Editing a minibinder against a SOUL heme-binding protein

The starting design was a 65-residue, three-helix minibinder set against a SOUL heme-binding protein from the PVC group. All structures and outcomes here were predicted by a model, and none was measured.

Target: MPKRRHNMKTHTLGILMALTLTTHAYEKAFDPTPAGTTEIKTIPQRTLLTSQRTENYFAANNNLFGNLFRYIRQHDLPMTTPVKANIMPGQMGFYIDQKNQHKSLPNTDTVTLTTEPARTVISLGQRGGYSQKNYQTALRNLQQELAARPDWKAHGPPYAIFWNGPYIPNFAKKFEVHIPIEPSQP

Starting design: MFTEEEKKAILEYFKKVINAIDNDDDDAFRELMIKQGAKEGVDDPDFKEFVKEDMKRFVRENVLQ

Backbone model:
Amino acid sequence: MPKRRHNMKTHTLGILMALTLTTHAYEKAFDPTPAGTTEIKTIPQRTLLTSQRTENYFAANNNLFGNLFRYIRQHDLPMTTPVKANIMPGQMGFYIDQKNQHKSLPNTDTVTLTTEPARTVISLGQRGGYSQKNYQTALRNLQQELAARPDWKAHGPPYAIFWNGPYIPNFAKKFEVHIPIEPSQP
Amino acid sequence: MFTEEEKKAILEYFKKVINAIDNDDDDAFRELMIKQGAKEGVDDPDFKEFVKEDMKRFVRENVLQ
């Protein structure tokens, strides 16, 4: 082995090369809304693994990710993107990949299978950390966008969509806020 | 797309996280996770391995393109 000469450029390049050779893309349950934009899109019918708490999603000691992460490891399921977050009660959902949508998987004390029908949403994409403040600001902006569109009305509670792991630097994170919508008139 | 300065910041941060994991420095790892708001499950070895794999994926998709 060559001696460690503390060459930061060489060491950084070696780490980067190793990182790119061993990784694969996660399956996306749907296409992301580009940061800084608002769009109306259809979210397809999906089965999710969900974990729920009684408190608000943003309250301290949220262990929902850990519950879901252990479940997918135990059942040999791949990670997918995005992660869905309902705010009250606090709930996190992992989308099951297309290959495993019909797999017979058990409910546990902490994880439940939930099938969500296809739905239309108005969606605002945003960069930033996954804080309650950032969520609420994005939601207010999205509500203003919806209010400007008289052909559509809200059809369910809003929720968050997180595209990155929470450990990704906050400036680099992407999230969305969705409001389920339906046509205002038949 | 990230700027070159943003890409550098991402790589420097990920290097610190990987070094903390590889050196079994749980205090450094927890501090780095909390800085980004990731408090839960930080001591789980399976989580640490997941973080390394996800950081590799993030670099491939967003930095090395």

All three binder helices gathered around the target's P166–A172 stretch. Helix 1 lay against target I168, P169, F171 and A172, while helices 2 and 3 enclosed target Y167. Helix 3 also reached target F69, M79 and L19–Y26, and the binder loop preceding it ran past target N62 and N63.

Mutant 1. I18→M/M33→L was, as I read the prediction, a non-event for binding and was set aside. In helix 1, binder I18 had only grazed target L19, and methionine found no lasting partner. In helix 2, leucine rested on target Y167 as M33 had, which suggests that either hydrophobic side chain could cover the ring.

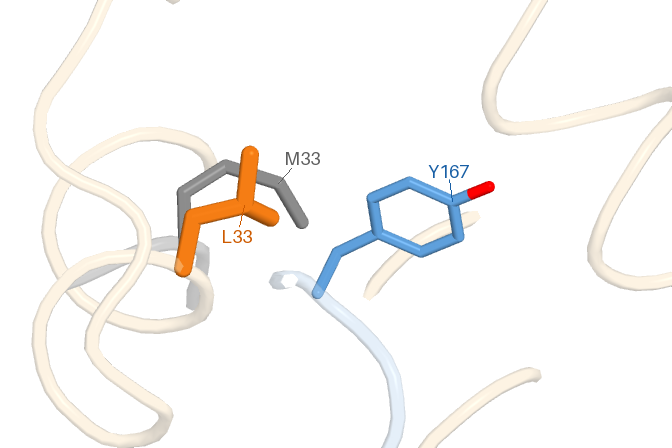
Binder M33→L beside target Y167, with the old side chain gray, the new one orange and target residues blue. Only one of the repeated predictions is pictured each time, with dashes for its possible hydrogen bonds; the text counts only contacts that most of the models share.

Mutant 2. On this prediction, Y13→I/F58→M would make binding much weaker, so the starting design remained the current lead. Binder I13, in helix 1, still met target P169, and binder M58, in helix 3, kept target I168 and added Y167. However, the binder shifted, and its I10 came away from target F171 and A172. The two flat rings may have braced the original pose better than their smaller replacements, though neither edit was tested alone.

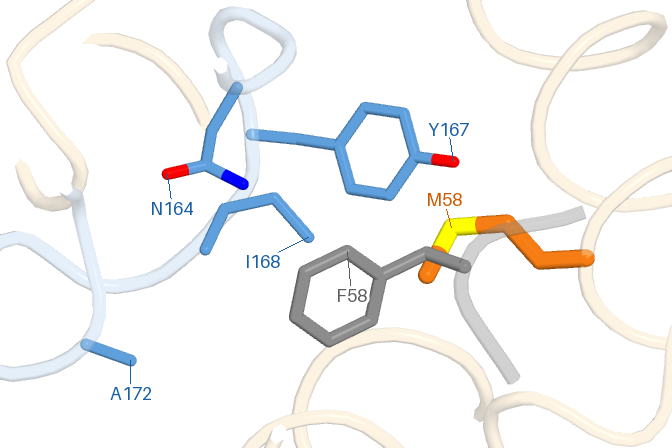
Binder F58→M with target N164, Y167, I168 and A172.

Mutant 3. With K15→E/K39→T the binder's predicted affinity rose, and this became the current lead. In helix 1, binder K15 had only brushed target T12, whereas glutamate settled against it. Reversing the charge may have suited a target helix that carries K9. Neither lysine nor threonine at binder loop position 39 held a steady contact, and binder R60 gained a hydrogen bond to target T23. The share of each edit remained unknown.

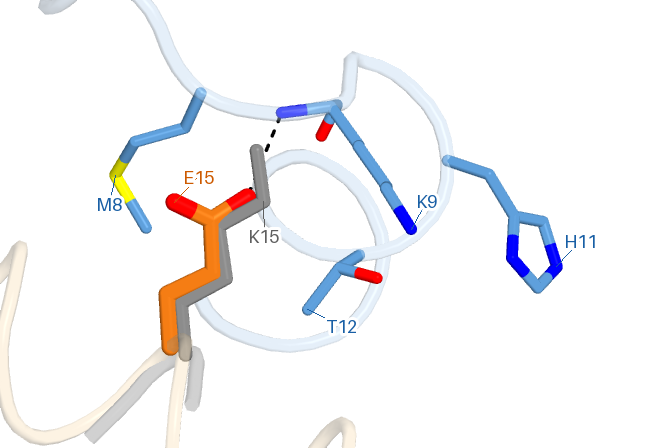
Binder K15→E near target M8, K9, H11 and T12.

Mutant 4. Once D46→Q/K56→V was introduced in helix 3, the binder was predicted to hold the target as before, and the current lead stood. Binder Q46 stayed on target F69 but gave up the aspartate's salt bridge to target R73. Binder V56 touched target A18, L19 and T23, where lysine had touched L19 and T20. Either the salt bridge mattered little or the valine made up for it.

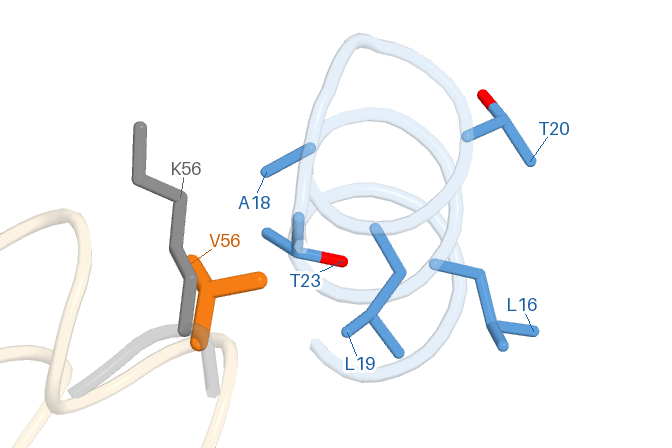
Binder K56→V among target L16, A18, L19, T20 and T23.

Mutant 5. The F50→D/R60→Y variant, also in helix 3, was predicted to leave the binder far less able to bind and was dropped. Binder F50 had nestled among target Y26, F69, M79 and Y167, and aspartate retained only F69. Putting a small, charged group into that hydrophobic pocket was probably costly. Binder Y60 also lost the arginine's hydrogen bonds to target T23 and H24, keeping only contact with T20, so both edits may have contributed.

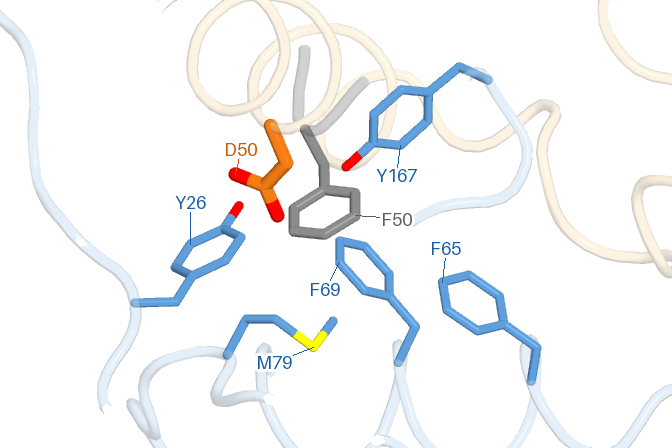
Binder F50→D with target Y26, F65, F69, M79 and Y167.

Mutant 6. E40→Q/K56→Q made no real difference to computed binding and was not kept. In the loop, binder Q40 still leaned on target F65 but lacked the glutamate's hydrogen bond to its backbone. In helix 3, binder Q56 kept target L19 and let go of T20. Neither charge appeared essential.

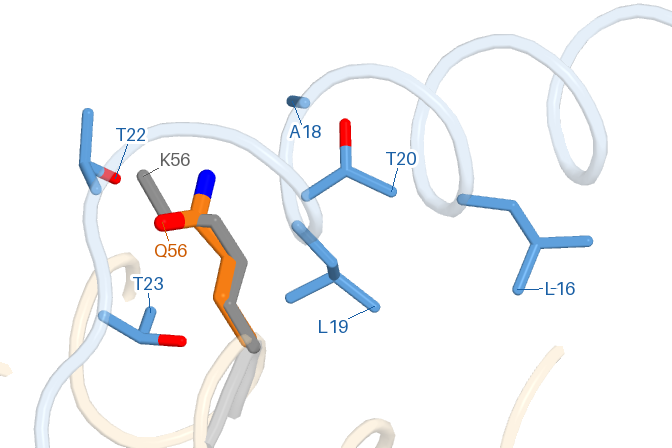
Binder K56→Q near target L16, L19, T20 and T23.

Mutant 7. On this prediction, F14→W/E40→D would leave binding about the same, and the current lead was retained. In helix 1, the bulkier binder W14 traded target I168 and P169 for I15 and L19. In the loop, the shorter binder D40 lay against target N62, N63 and F65 and hydrogen-bonded to the backbone of L64 and F65. The added contacts brought no net benefit, perhaps because they only offset what was lost.

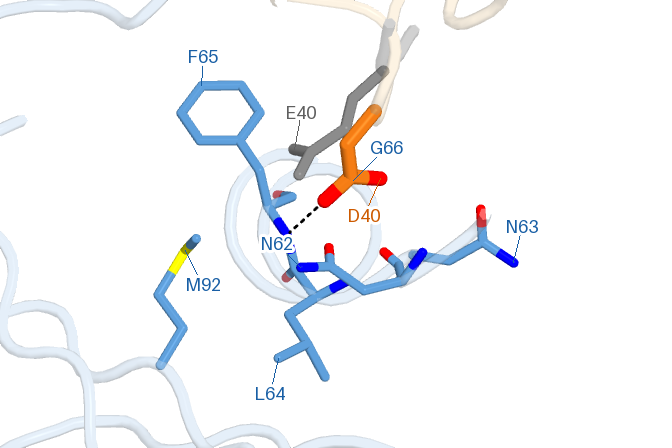
Binder E40→D beside target N62, N63, L64 and F65.

Mutant 8. The edits I34→E/G41→N raised the modelled affinity and were carried forward into the current lead. Binder position 34, in helix 2, had no lasting target contact before or after. In the loop, binder N41 just reached target N63, F65 and G66, where glycine had made no steady contact. Such light contacts did not explain the gain, although replacing a flexible glycine might have steadied the loop.

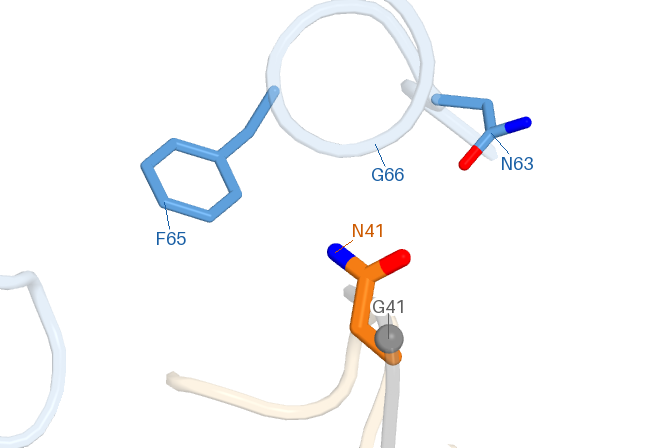
Binder G41→N near target N63, F65 and G66.

Mutant 9. With A9→E/R57→I in place, the binder was expected to bind about as tightly as the current lead, which stayed. In helix 1, binder E9 touched target F171 as alanine had. In helix 3, binder R57 had hydrogen-bonded to target Y26 and the backbone of H24, while isoleucine simply rested on T23 and Y26. Binder D54 picked up a hydrogen bond to target Y26, possibly compensating.

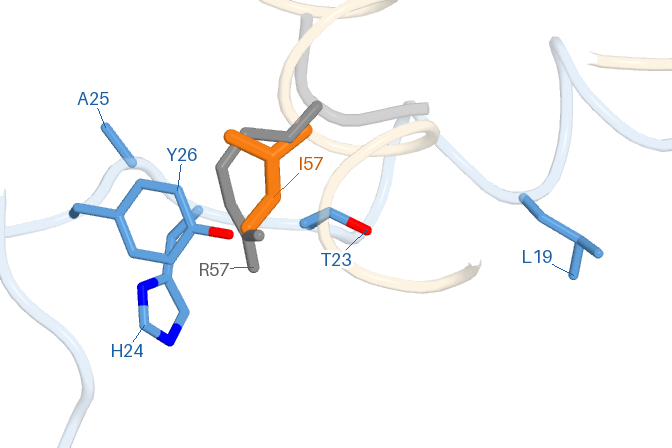
Binder R57→I with target T23, H24, A25 and Y26.

Mutant 10. The E6→I/R57→L/R60→S variant was predicted to be less able to bind and was discarded. In helix 1, binder I6 kept the glutamate's contact with target F171. In helix 3, binder L57 still covered target H24, A25 and Y26, without the arginine's hydrogen bonds, and the short S60 lost the hydrogen bond to target T23 and scarcely reached it. Since mutant 9 had tolerated a hydrophobic residue at 57, I suspected the loss of binder R60, but could not isolate it.

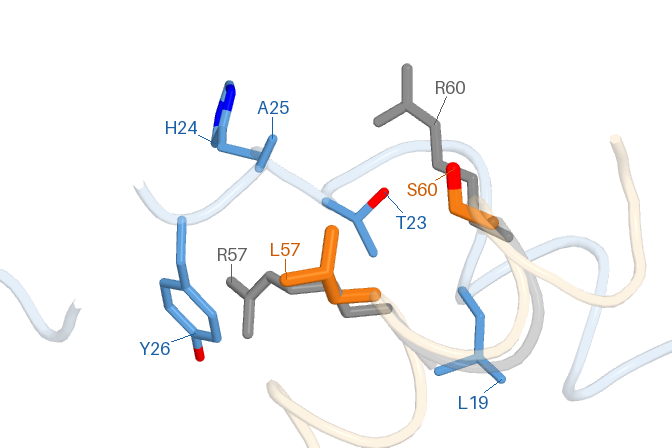
Binder R57→L and R60→S near target T23, H24, A25 and Y26.

Mutant 11. A9→E/R57→I/V59→I was, by my reading of the model, neutral for binding, and the current lead was unchanged. Binder E9 again met target F171, and binder I57 lay on target T23, H24 and Y26. The only difference from mutant 9 was at binder position 59 in helix 3, where neither valine nor isoleucine steadily touched the target, so the extra carbon seemed to add nothing.

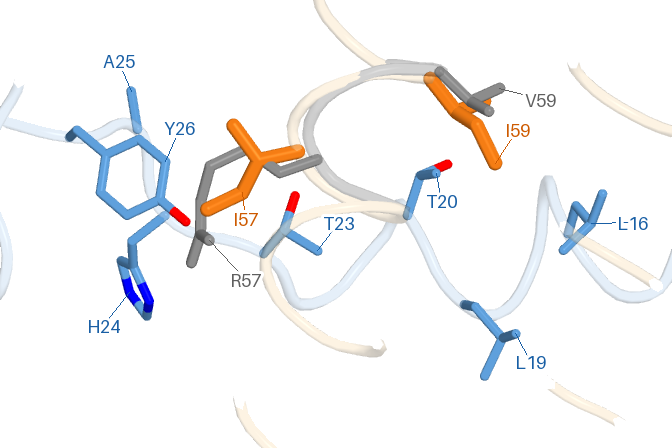
Binder R57→I and V59→I with target L19, T20, T23, H24 and Y26.

Mutant 12. On this prediction, V42→T/K56→L/R57→I would make binding stronger, and it became the current lead. In helix 3, binder L56 spread across target L19, T20 and T23, where lysine had met only L19, and binder I57 kept just target Y26. Binder loop position 42 stayed clear of the target. Elsewhere, binder L11 reached target L13, and binder E12 formed a salt bridge with target K9. R57→I had appeared in neutral mutants, as had valine and glutamine at 56. Leucine may therefore have combined the right reach and hydrophobicity for this helix face, though an indirect effect of V42→T remained possible.

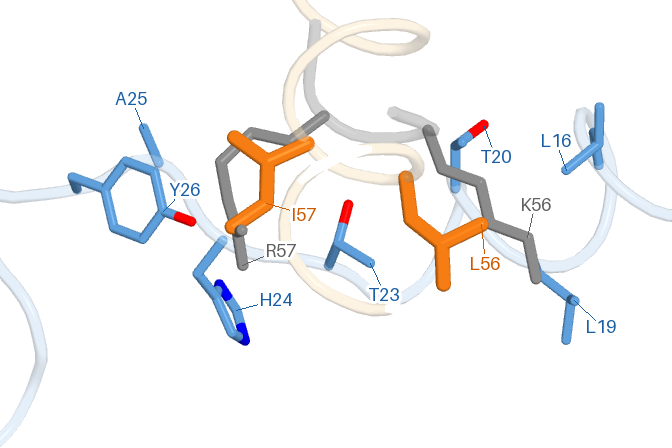
Binder K56→L and R57→I against target L19, T20, T23 and Y26.

Mutant 13. With E40→P/F58→I the predicted affinity fell sharply, and the mutant was dropped. In the loop, binder E40 had by now come to rest on target P166, and proline lost that contact. In helix 3, binder I58 hardly reached target I168, which phenylalanine had covered. The binder's L11 and E12 also parted from target L13 and K9. As in mutant 2, a large loss accompanied removal of binder F58, although the rigid proline could also have distorted the loop.

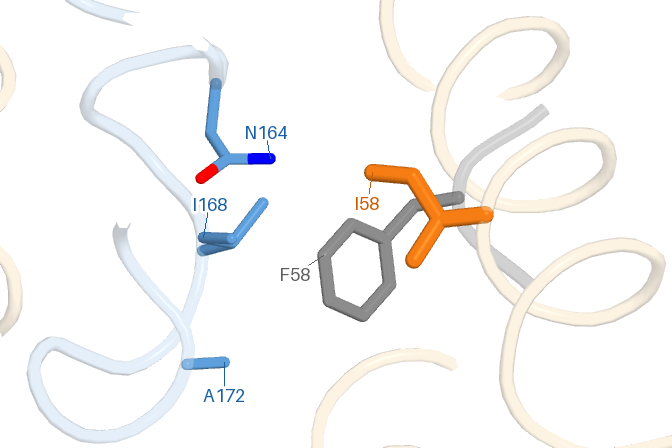
Binder F58→I with target N164, I168 and A172.

Mutant 14. Once A38→M/N41→S was made in the loop, the binder was predicted to hold the target more loosely, so the current lead stood. Binder M38 added target Y167 to the alanine's contact with P166. Binder S41 kept the backbone hydrogen bond with target N62 but lost the one that asparagine now made to N63, and binder T39 came off target F58. The loop may have been crowded by methionine, less well anchored by serine, or both.

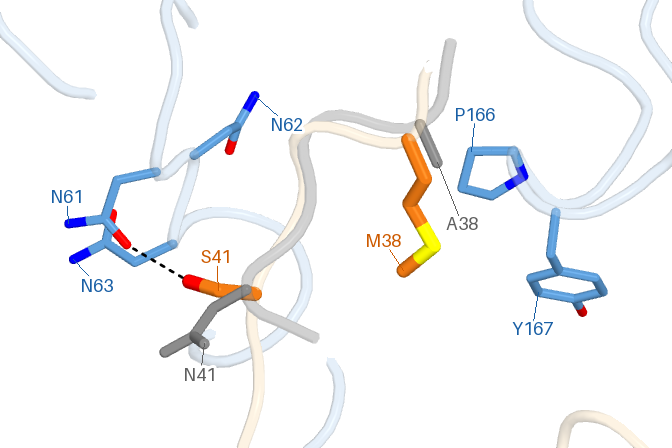
Binder N41→S and A38→M near target N62, N63, P166 and Y167.

Mutant 15. The A9→F/L11→I/D46→L variant was computed to be less able to bind and was not kept. In helix 1, binder F9 covered target P169 and F171, where alanine had only skimmed F171, but binder I11 lost the leucine's contact with target L13. The binder's E12 and E15 also left target K9 and T12. In helix 3, binder L46 stayed on target F69 and R70 but could not form the aspartate's salt bridge to R70. The added hydrophobic contact apparently did not cover these losses.

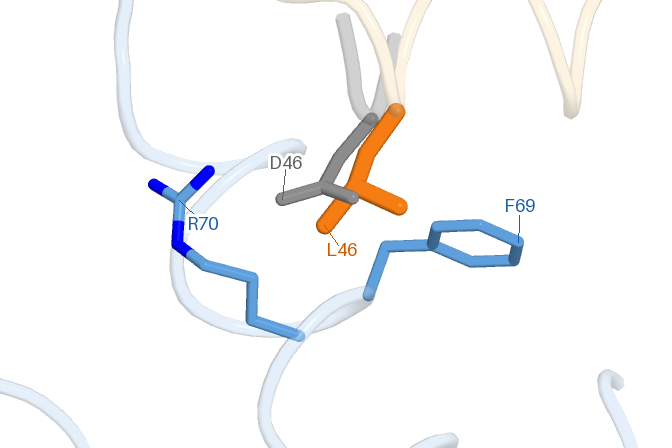
Binder D46→L beside target F69 and R70.

The best design overall was mutant 12, which carried K15→E/I34→E/K39→T/G41→N/V42→T/K56→L/R57→I and was predicted to bind far better than the start, with a confidently modelled interface.

Final design: MFTEEEKKAILEYFEKVINAIDNDDDDAFRELMEKQGATENTDDPDFKEFVKEDMLIFVRENVLQ

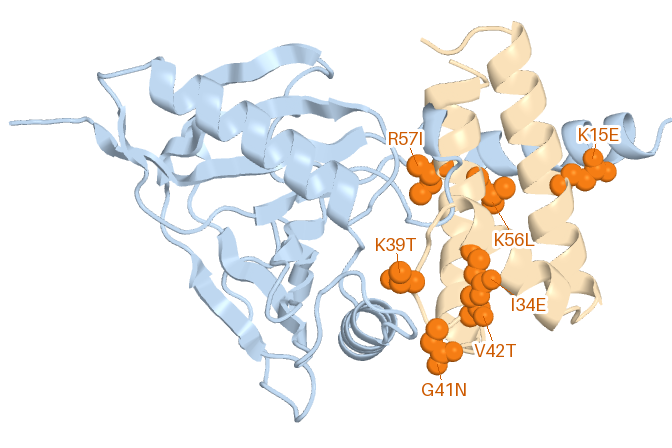
The final complex, with the target pale blue, the binder pale orange and the side chains that differ from the start as orange spheres.

The predictions favored a binder that enclosed target Y167 and I168, with hydrophobic residues at binder positions 33, 51 and 55 and a hydrogen bond from binder D54. They favored keeping binder F50 in the pocket by target F69 and M79, binder F58 on target I168, and binder Y13 on target P169. Along target L19–T23, they favored leucine at binder 56 and the long, hydrogen-bonding arginine at 60. The best design also had asparagine at binder 41 against target N62 and N63, and acidic residues facing target K9, R70 and R73. Binder positions 40, 57 and 59 tolerated some substitution. Because edits came in groups, the cautions are inferences: avoid a charge at binder 50, smaller non-aromatic residues at 13 and 58, proline at 40, and the loss of R60.